Designing a minibinder against a Streptomyces SMI1/KNR4 family protein

A tryptophan on one of the target's strands is the most distinctive residue of this site. The target is an SMI1/KNR4 family protein from Streptomyces, and its site also includes leucines, phenylalanines, charged helical residues and a strand near the C-terminus.

Target sequence: MNYADTVQDLSPALTALRLLAVDFAQLPAPTERISPIVPKELDLSLHGDLGAFEPWRAALGIAREDIDFHTQGDGQTWVLCADTDYAGARVTLYAYGDVLRRTLTLVGGCHAA

Starting minibinder, 63 residues: MSLKELRRIFKKKGFEIEGVGKISDKTYNLVIYDENEDRLFFAKYDKEKGEVEASDEFIEKLQ

Computed backbone of the complex, before any changes:
């Protein structure tokens, strides 16, 4: 495990971030995190709107089948996660949402029960 | 209802189930692609009750 000793060791993540800022300037602004513990990783987090995940997923070229969808916090918070290599860094995309939700009971198709 | 039957219902409305995460014997997390608008929706599905929990927007499109 190789931690970054200097800012230069973060260059892969920093370079990826700069390129994203140019290539995808119109996309919803995420929280960006870079850490010396994982110096080649760039984390992008979207809060308050799960809908912002899809344009970022598409821009990063992540297949829809590779999306991890789970819940946390007693099932109240929906979490989307996906990752890919971009510009020499591993980019992980997160979205957290507590959007208003409703329940629909399907008729006809549920009759077999 | 079975996930196979659910896929057919969704498909008729232009929705493709792209991801399924089994939570329990009865409940699933669904990643849903809207073919018409090229975007994703997300839902929880209770197979025993036939219940879909999702955003207001998705529910209205499904009805």
């Amino acid at each position: 495990m190789n931690y970054a000793d200097t800012v230069q060791d973060l260059s892969p993540a920093l370079t990826a971030l700069r390129l994203l800022a140019v290539d995808f300037a119109q996309l919803p602004a995420p929280t960006e995190r870079i850490s010396p513990i994982v110096p080649k990783e760039l984390d992008l987090s979207l809060h308050g709107d799960l809908g912002a995940f899809e344009p970022w997923r598409a821009a990063l070229g992540i297949a829809r089948e590779d999306i991890d969808f789970h819940t946390q916090g007693d099932g109240q918070t929906w979490v989307l996660c996906a990752d890919t290599d971009y510009a020499g860094a591993r980019v992980t995309l997160y979205a957290y949402g507590d959007v208003l939700r409703r329940t629909l009971t399907l008729v006809g198709g549920c009759h077999a029960a | 209802m079975s996930l196979k039957e659910l896929r057919r219902i969704f498909k008729k409305k232009g929705f493709e189930i792209e991801g399924v995460g089994k939570i329990s014997d009865k409940t699933y997390n669904l990643v849903i692609y809207d073919e018409n608008e090229d975007r994703l929706f997300f839902a929880k599905y209770d197979k025993e009750k036939g219940e879909v929990e999702a955003s207001d927007e998705f529910i209205e499109k499904l009805q």

All structures here are computed, and every effect on binding is a judgment from the modelled interface, with nothing measured.

At the start, binder strands 2 and 3 place V31, L40 and F42 against a surface that includes target L50, R64, F69 and W78. Binder strand 4 pairs with the target's C-terminal strand through backbone hydrogen bonds, and binder helix 2 covers target R102 and L104. Below, target residues are always labelled as such, and all others belong to the binder. Each variant is compared with its parent, the best design up to that point.

1. G21->K + V31->A + L40->Y is predicted to be beneficial and becomes the parent. On strand 3, L40 lies against the charged target residues E54 and R64, whereas tyrosine reaches target L50, F53, I67 and L80, a hydrophobic group well suited to an aromatic ring. The smaller A31 on strand 2 keeps target F69 but gives up target I67, possibly making room for that ring. K21 on strand 1 only grazes target H70. The gain belongs to the combination, since no mutation is tested alone.

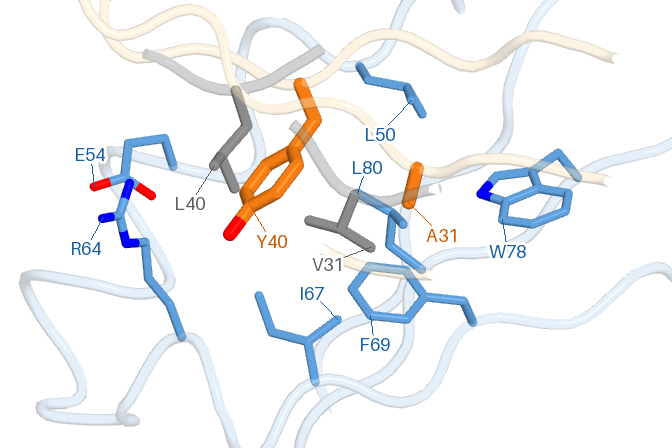
L40->Y and V31->A near target L50, I67, F69 and L80, with old side chains in gray, new ones in orange and target residues in blue. The close-ups each come from a single predicted structure, whose polar contacts are dashed; the text follows the consensus of the predictions, so the two can differ.

2. K21->T + L30->Y + A54->D is predicted to be strongly deleterious. K21 and L30 are marginal to the parent's interface, but A54 on strand 4 forms backbone hydrogen bonds with target R101 and R102. Aspartate might look attractive beside arginines, yet it is a poor strand former and may disturb the pairing. The variant cannot be placed reliably on the target, so there are no new contacts to check this against.

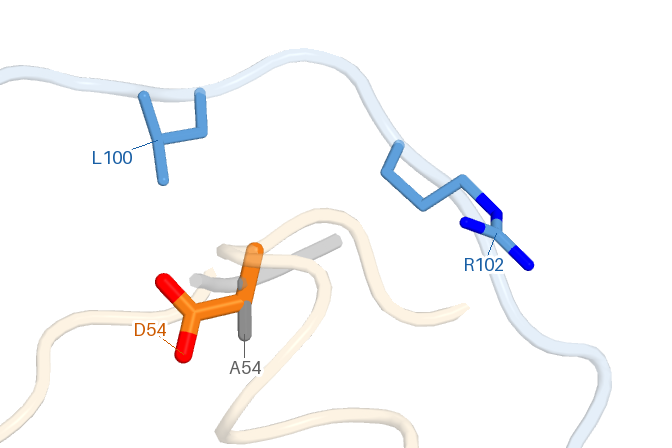
A54->D beside target L100 and R102.

3. For G19->M + V52->M + A54->Q, the prediction is strongly deleterious. In the parent, G19 on strand 1 just brushes target F69, while V52 pairs with the backbone of target L104 and rests against target L106. No dependable complex emerges for the variant. Valine's branched side chain favors strands, so replacing it together with A54 may unsettle strand 4.

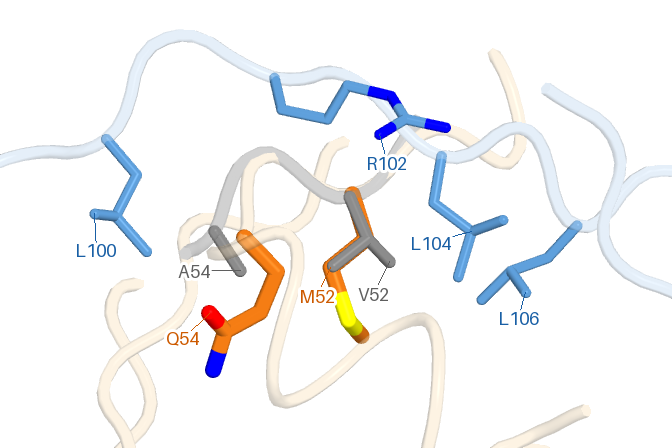
V52->M and A54->Q with target R102, L104 and L106.

4. R39->L + I59->R also comes out as highly deleterious in the prediction. The parent's R39 on strand 3 contacts target G51, and I59 on helix 2 lies over target R102 and L104. Arginine at 59 would put positive charge beside a target arginine and remove a hydrophobic contact. That is a plausible cause, though the variant's binding mode is unresolved.

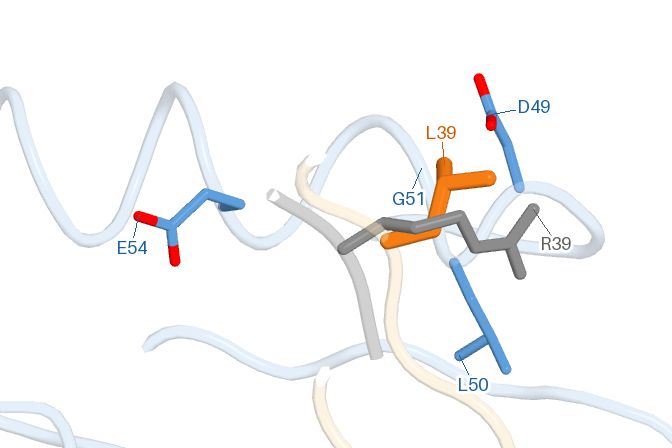
R39->L near target D49, L50, G51 and E54.

5. A large deleterious effect is predicted for V52->M + E53->N + L62->W. All three positions normally meet the target's C-terminal segment: V52 at target L104 and L106, E53 at target L100, and L62 of helix 2 at target L104. The variant has no trustworthy docked structure. Weaker strand preference at 52 and 53, or crowding by the tryptophan, could be responsible.

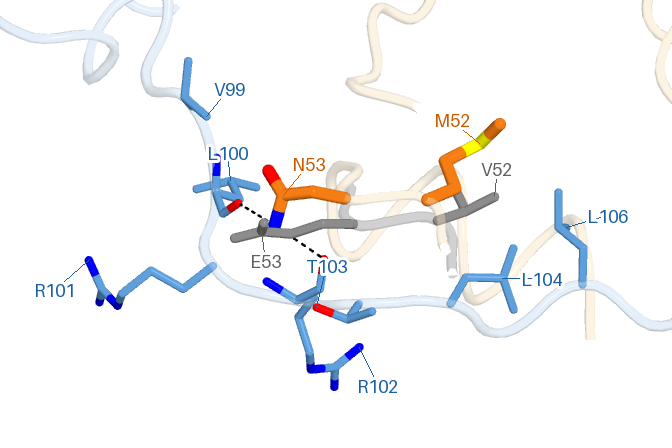
V52->M and E53->N along the target segment from V99 to L106.

6. R39->L + F42->L + A54->Y is predicted to be severely deleterious. It removes the strand 3 aromatic ring that meets target L50 and W78, changes the residue next to target G51, and adds bulk where strand 4 pairs with the target. With no reliable placement of the binder, these effects cannot be separated.

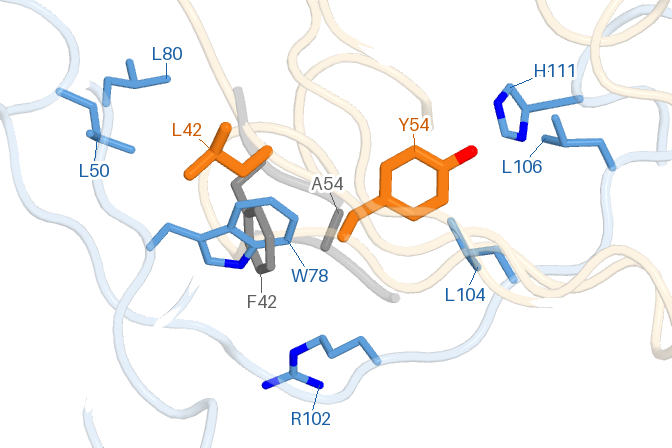
F42->L and A54->Y with target L50, W78, L80 and R102.

7. With Y40->F + A54->L, the predicted effect is again strongly deleterious. Phenylalanine retains the ring that sits among target L50, F53, I67 and L80, losing only the hydroxyl. The modelled complex is too uncertain to interpret, but suspicion falls on position 54, where every replacement so far has been part of a large loss. A role for the hydroxyl remains possible.

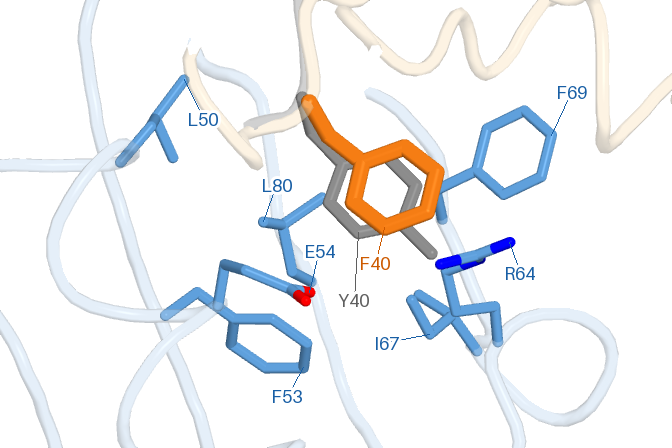
Y40->F among target L50, F53, I67 and L80.

8. L30->S + Y40->E + Q63->I is predicted to be neutral, so the parent stays. Glutamate at 40 still contacts target L50 and L80, but loses target F53 and I67 and brings a like charge close to target E54. Meanwhile K21 gains a salt bridge to target D68 and a hydrogen bond to the backbone of target F69, which may compensate. S30 remains peripheral, and the terminal I63 meets target L104 as glutamine does.

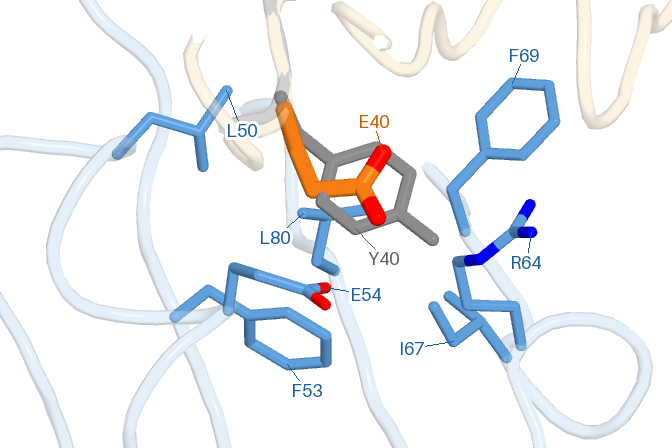
Y40->E with target L50, F53, E54 and L80.

9. The prediction for K44->W + G50->L + V52->D is strongly deleterious. In the parent, K44 on strand 3 leans on target L100, while G50 and V52 hydrogen-bond to the backbone of target L106 and L104, respectively. No credible arrangement is found for the variant. Aspartate is a poor match for a strand beside leucines, although either of the bulkier mutations could contribute too.

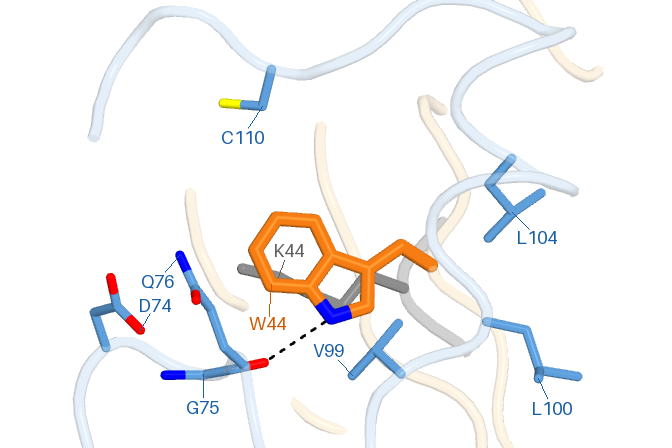
K44->W near target Q76, V99 and L100.

10. Y33->K + D56->W is computed to be highly deleterious. Y33 on strand 2 lies against target E54 and R64, and D56 on helix 2 forms a salt bridge with target R102. Tryptophan cannot supply that charge pair, and lysine may be repelled by target R64. Both explanations rest on the parent's structure, because the variant's position on the target is uncertain.

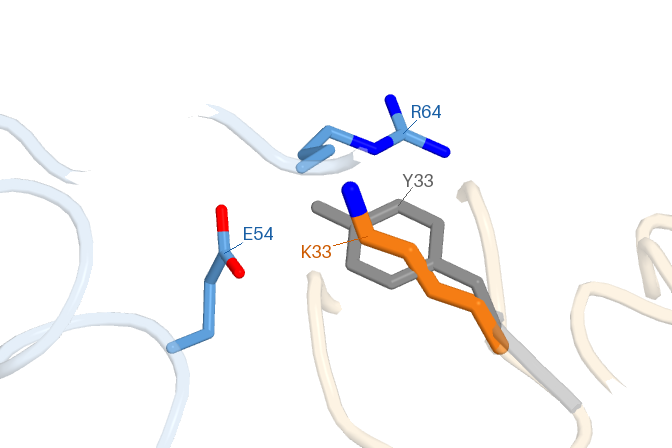
Y33->K beside target E54 and R64.

11. A neutral result is predicted for M1->D + F42->I + G50->N, and it is not carried forward. Isoleucine at 42 keeps the contacts with target L50 and W78, suggesting that they do not need an aromatic ring. Position 1 loses touch with target L106, but N50 now lies against that leucine and adds a hydrogen bond to its backbone while preserving the strand pairing. Elsewhere, K21 gains a salt bridge to target D68 and Y40 loses target L50, so gains and losses may cancel.

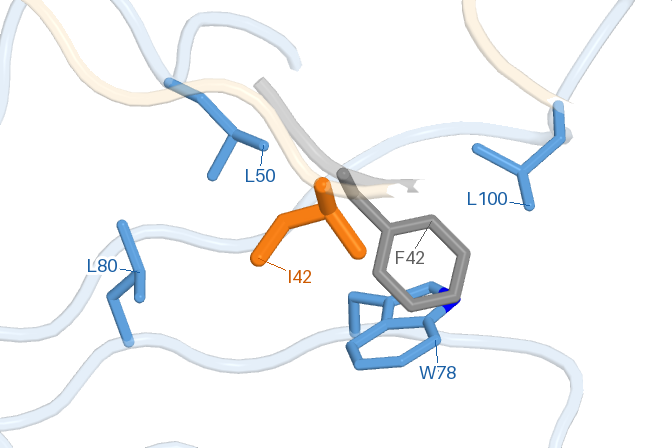
F42->I with target L50, W78, L80 and L100.

12. N29->V + V52->Y + S55->W is predicted to be strongly deleterious. The parent's N29 on strand 2 contacts target W78, and the loop residue S55 skims target L100 and R101. Large aromatics at 52 and 55 may obstruct the pairing of strand 4, but the variant yields no complex reliable enough to show it.

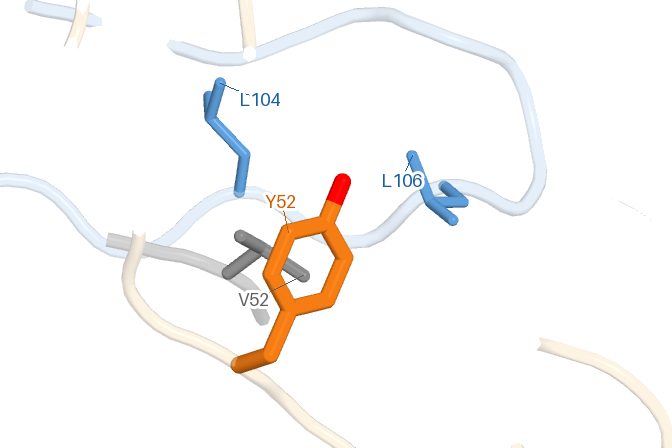
V52->Y next to target L104 and L106.

13. F42->A + E53->M is predicted to be strongly beneficial, and both mutations enter the parent. A42 gives up target W78, keeps target L50 and gains target D98, including a hydrogen bond from the binder backbone. On strand 4, position 53 switches from target L100 to target T103. K21 now meets target T71 and G75, and N29 hydrogen-bonds to the backbone of target Q76, although Y33 loses target E54 and Y40 loses target F53. A smaller residue at 42 may let the sheet settle closer, but methionine's share of the gain is unknown.

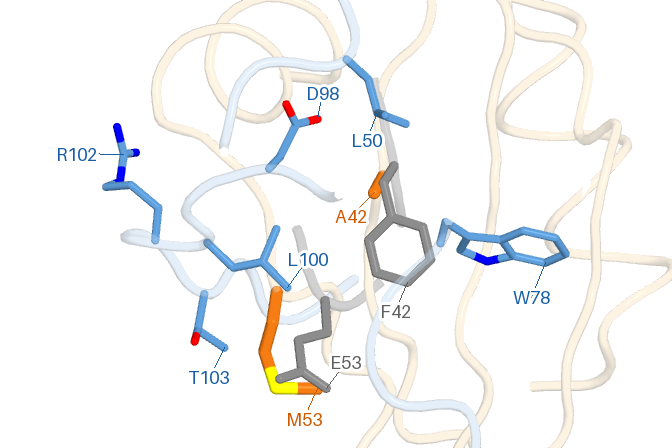
F42->A and E53->M with target L50, W78, D98 and T103.

14. For E18->Y + A54->L + I59->L, a large deleterious effect is predicted. On strand 1, tyrosine trades the salt bridge between E18 and target R64 for contact with target I67. L54 keeps the backbone bonds to target R101 and R102, and L59 still covers target R102 and L104, so those contacts do not explain the drop. K21 moves from target T71 and G75 toward target D68 and F69, and I23 loses target G75. The missing charge pair and a shifted strand 1 may account for the loss.

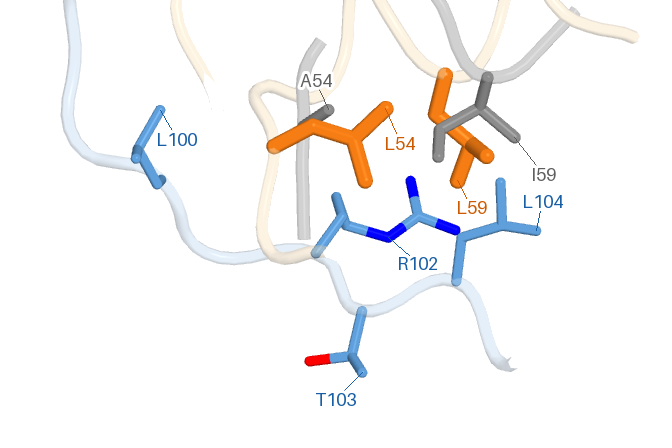
A54->L and I59->L near target R102, T103 and L104.

15. G19->A + E35->Y + D38->P is beneficial in the prediction and becomes the new parent. Glycine at 19 hardly reaches target W78, whereas alanine sits against both target F69 and W78, plausibly filling a small hydrophobic gap. In the loop, P38 makes fuller contact with target E54 and removes a negative charge near it, while Y35 only grazes target R64. K21 also gains contact with target W78, and N29 a hydrogen bond to it. None of the mutations can take sole credit.

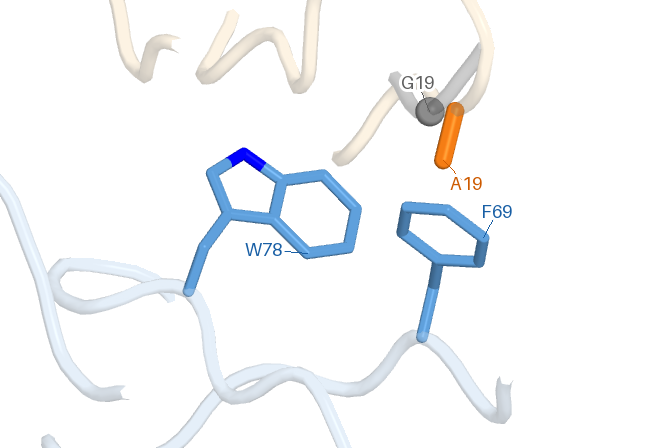
G19->A beside target F69 and W78.

16. A42->F + M53->Y + I59->L is predicted to be severely deleterious. The restored phenylalanine touches target L50, F69, W78, V79, L80 and G97, but the backbone hydrogen bond to target D98 disappears. A19 loses target W78 and K21 loses target T71. Y53 and L59 also swap partners, with Y53 on target R102 and L104 and L59 on target T103. The wider contact at 42 seems to come at the expense of the surrounding fit.

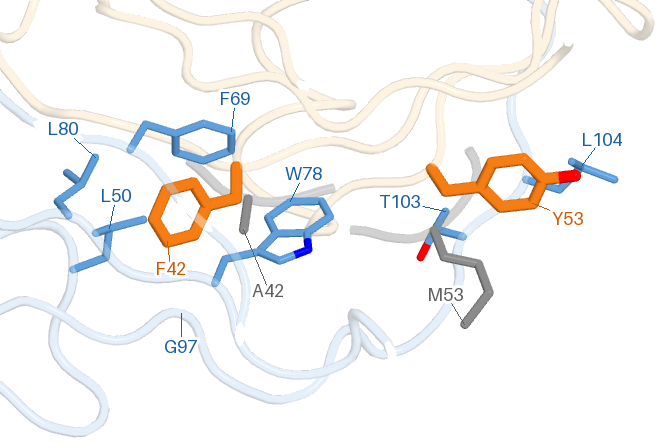
A42->F and M53->Y with target F69, W78, L80, T103 and L104.

17. K21->I + A42->W likewise gives a strongly deleterious prediction. Tryptophan reaches target L50, W78, V79, L80 and G97, again without the bond to target D98. Isoleucine at 21 contacts target H70 in place of target T71, G75 and W78, and N29 loses its hydrogen bonds to the backbone of target G75 and Q76. Bulk at 42 may hold the sheet away from this region, though losing the long lysine could matter as well.

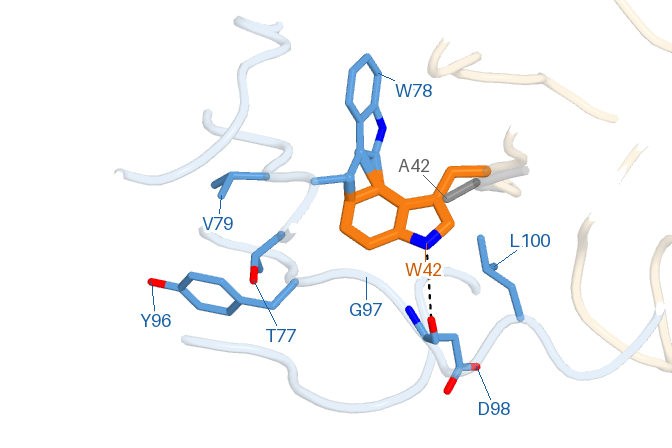
A42->W near target W78, V79, G97 and D98.

The best design overall is variant 15, whose interface is confidently modelled and predicted to be much better than the starting one. It carries G19->A + G21->K + V31->A + E35->Y + D38->P + L40->Y + F42->A + E53->M.

Final sequence: MSLKELRRIFKKKGFEIEAVKKISDKTYNLAIYDYNEPRYFAAKYDKEKGEVMASDEFIEKLQ

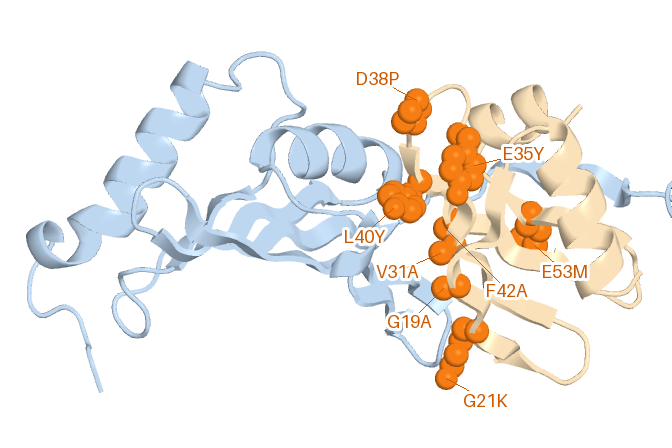
The final complex, with the target in pale blue, the binder in pale orange and side chains that differ from the start as orange spheres.

Around target F69 and W78, the predictions favor small binder side chains: alanine at 19 and 31 against the rings, and alanine at 42, whose backbone bonds to target D98. They favor tyrosine at 40 for the hydrophobic patch around target L50, F53, I67 and L80, although glutamate is tolerated in one combination. Polar residues complete this face, with K21 lying along target T71, G75 and W78, N29 hydrogen-bonding nearby, and E18 pairing with target R64.

Along the target's C-terminal strand, the predictions favor backbone pairing through binder positions 50, 52 and 54, with valine at 52 and alanine at 54. The preferred design also has M53 against target T103, hydrophobic I59 and L62 over target L104, and acidic D56 and E60 beside target R102. The changes to avoid are replacing V52 or A54, removing the charge at 18 or 56, and returning a large aromatic to 42 once alanine is in place. Each appears only in strongly deleterious variants, though always alongside other mutations.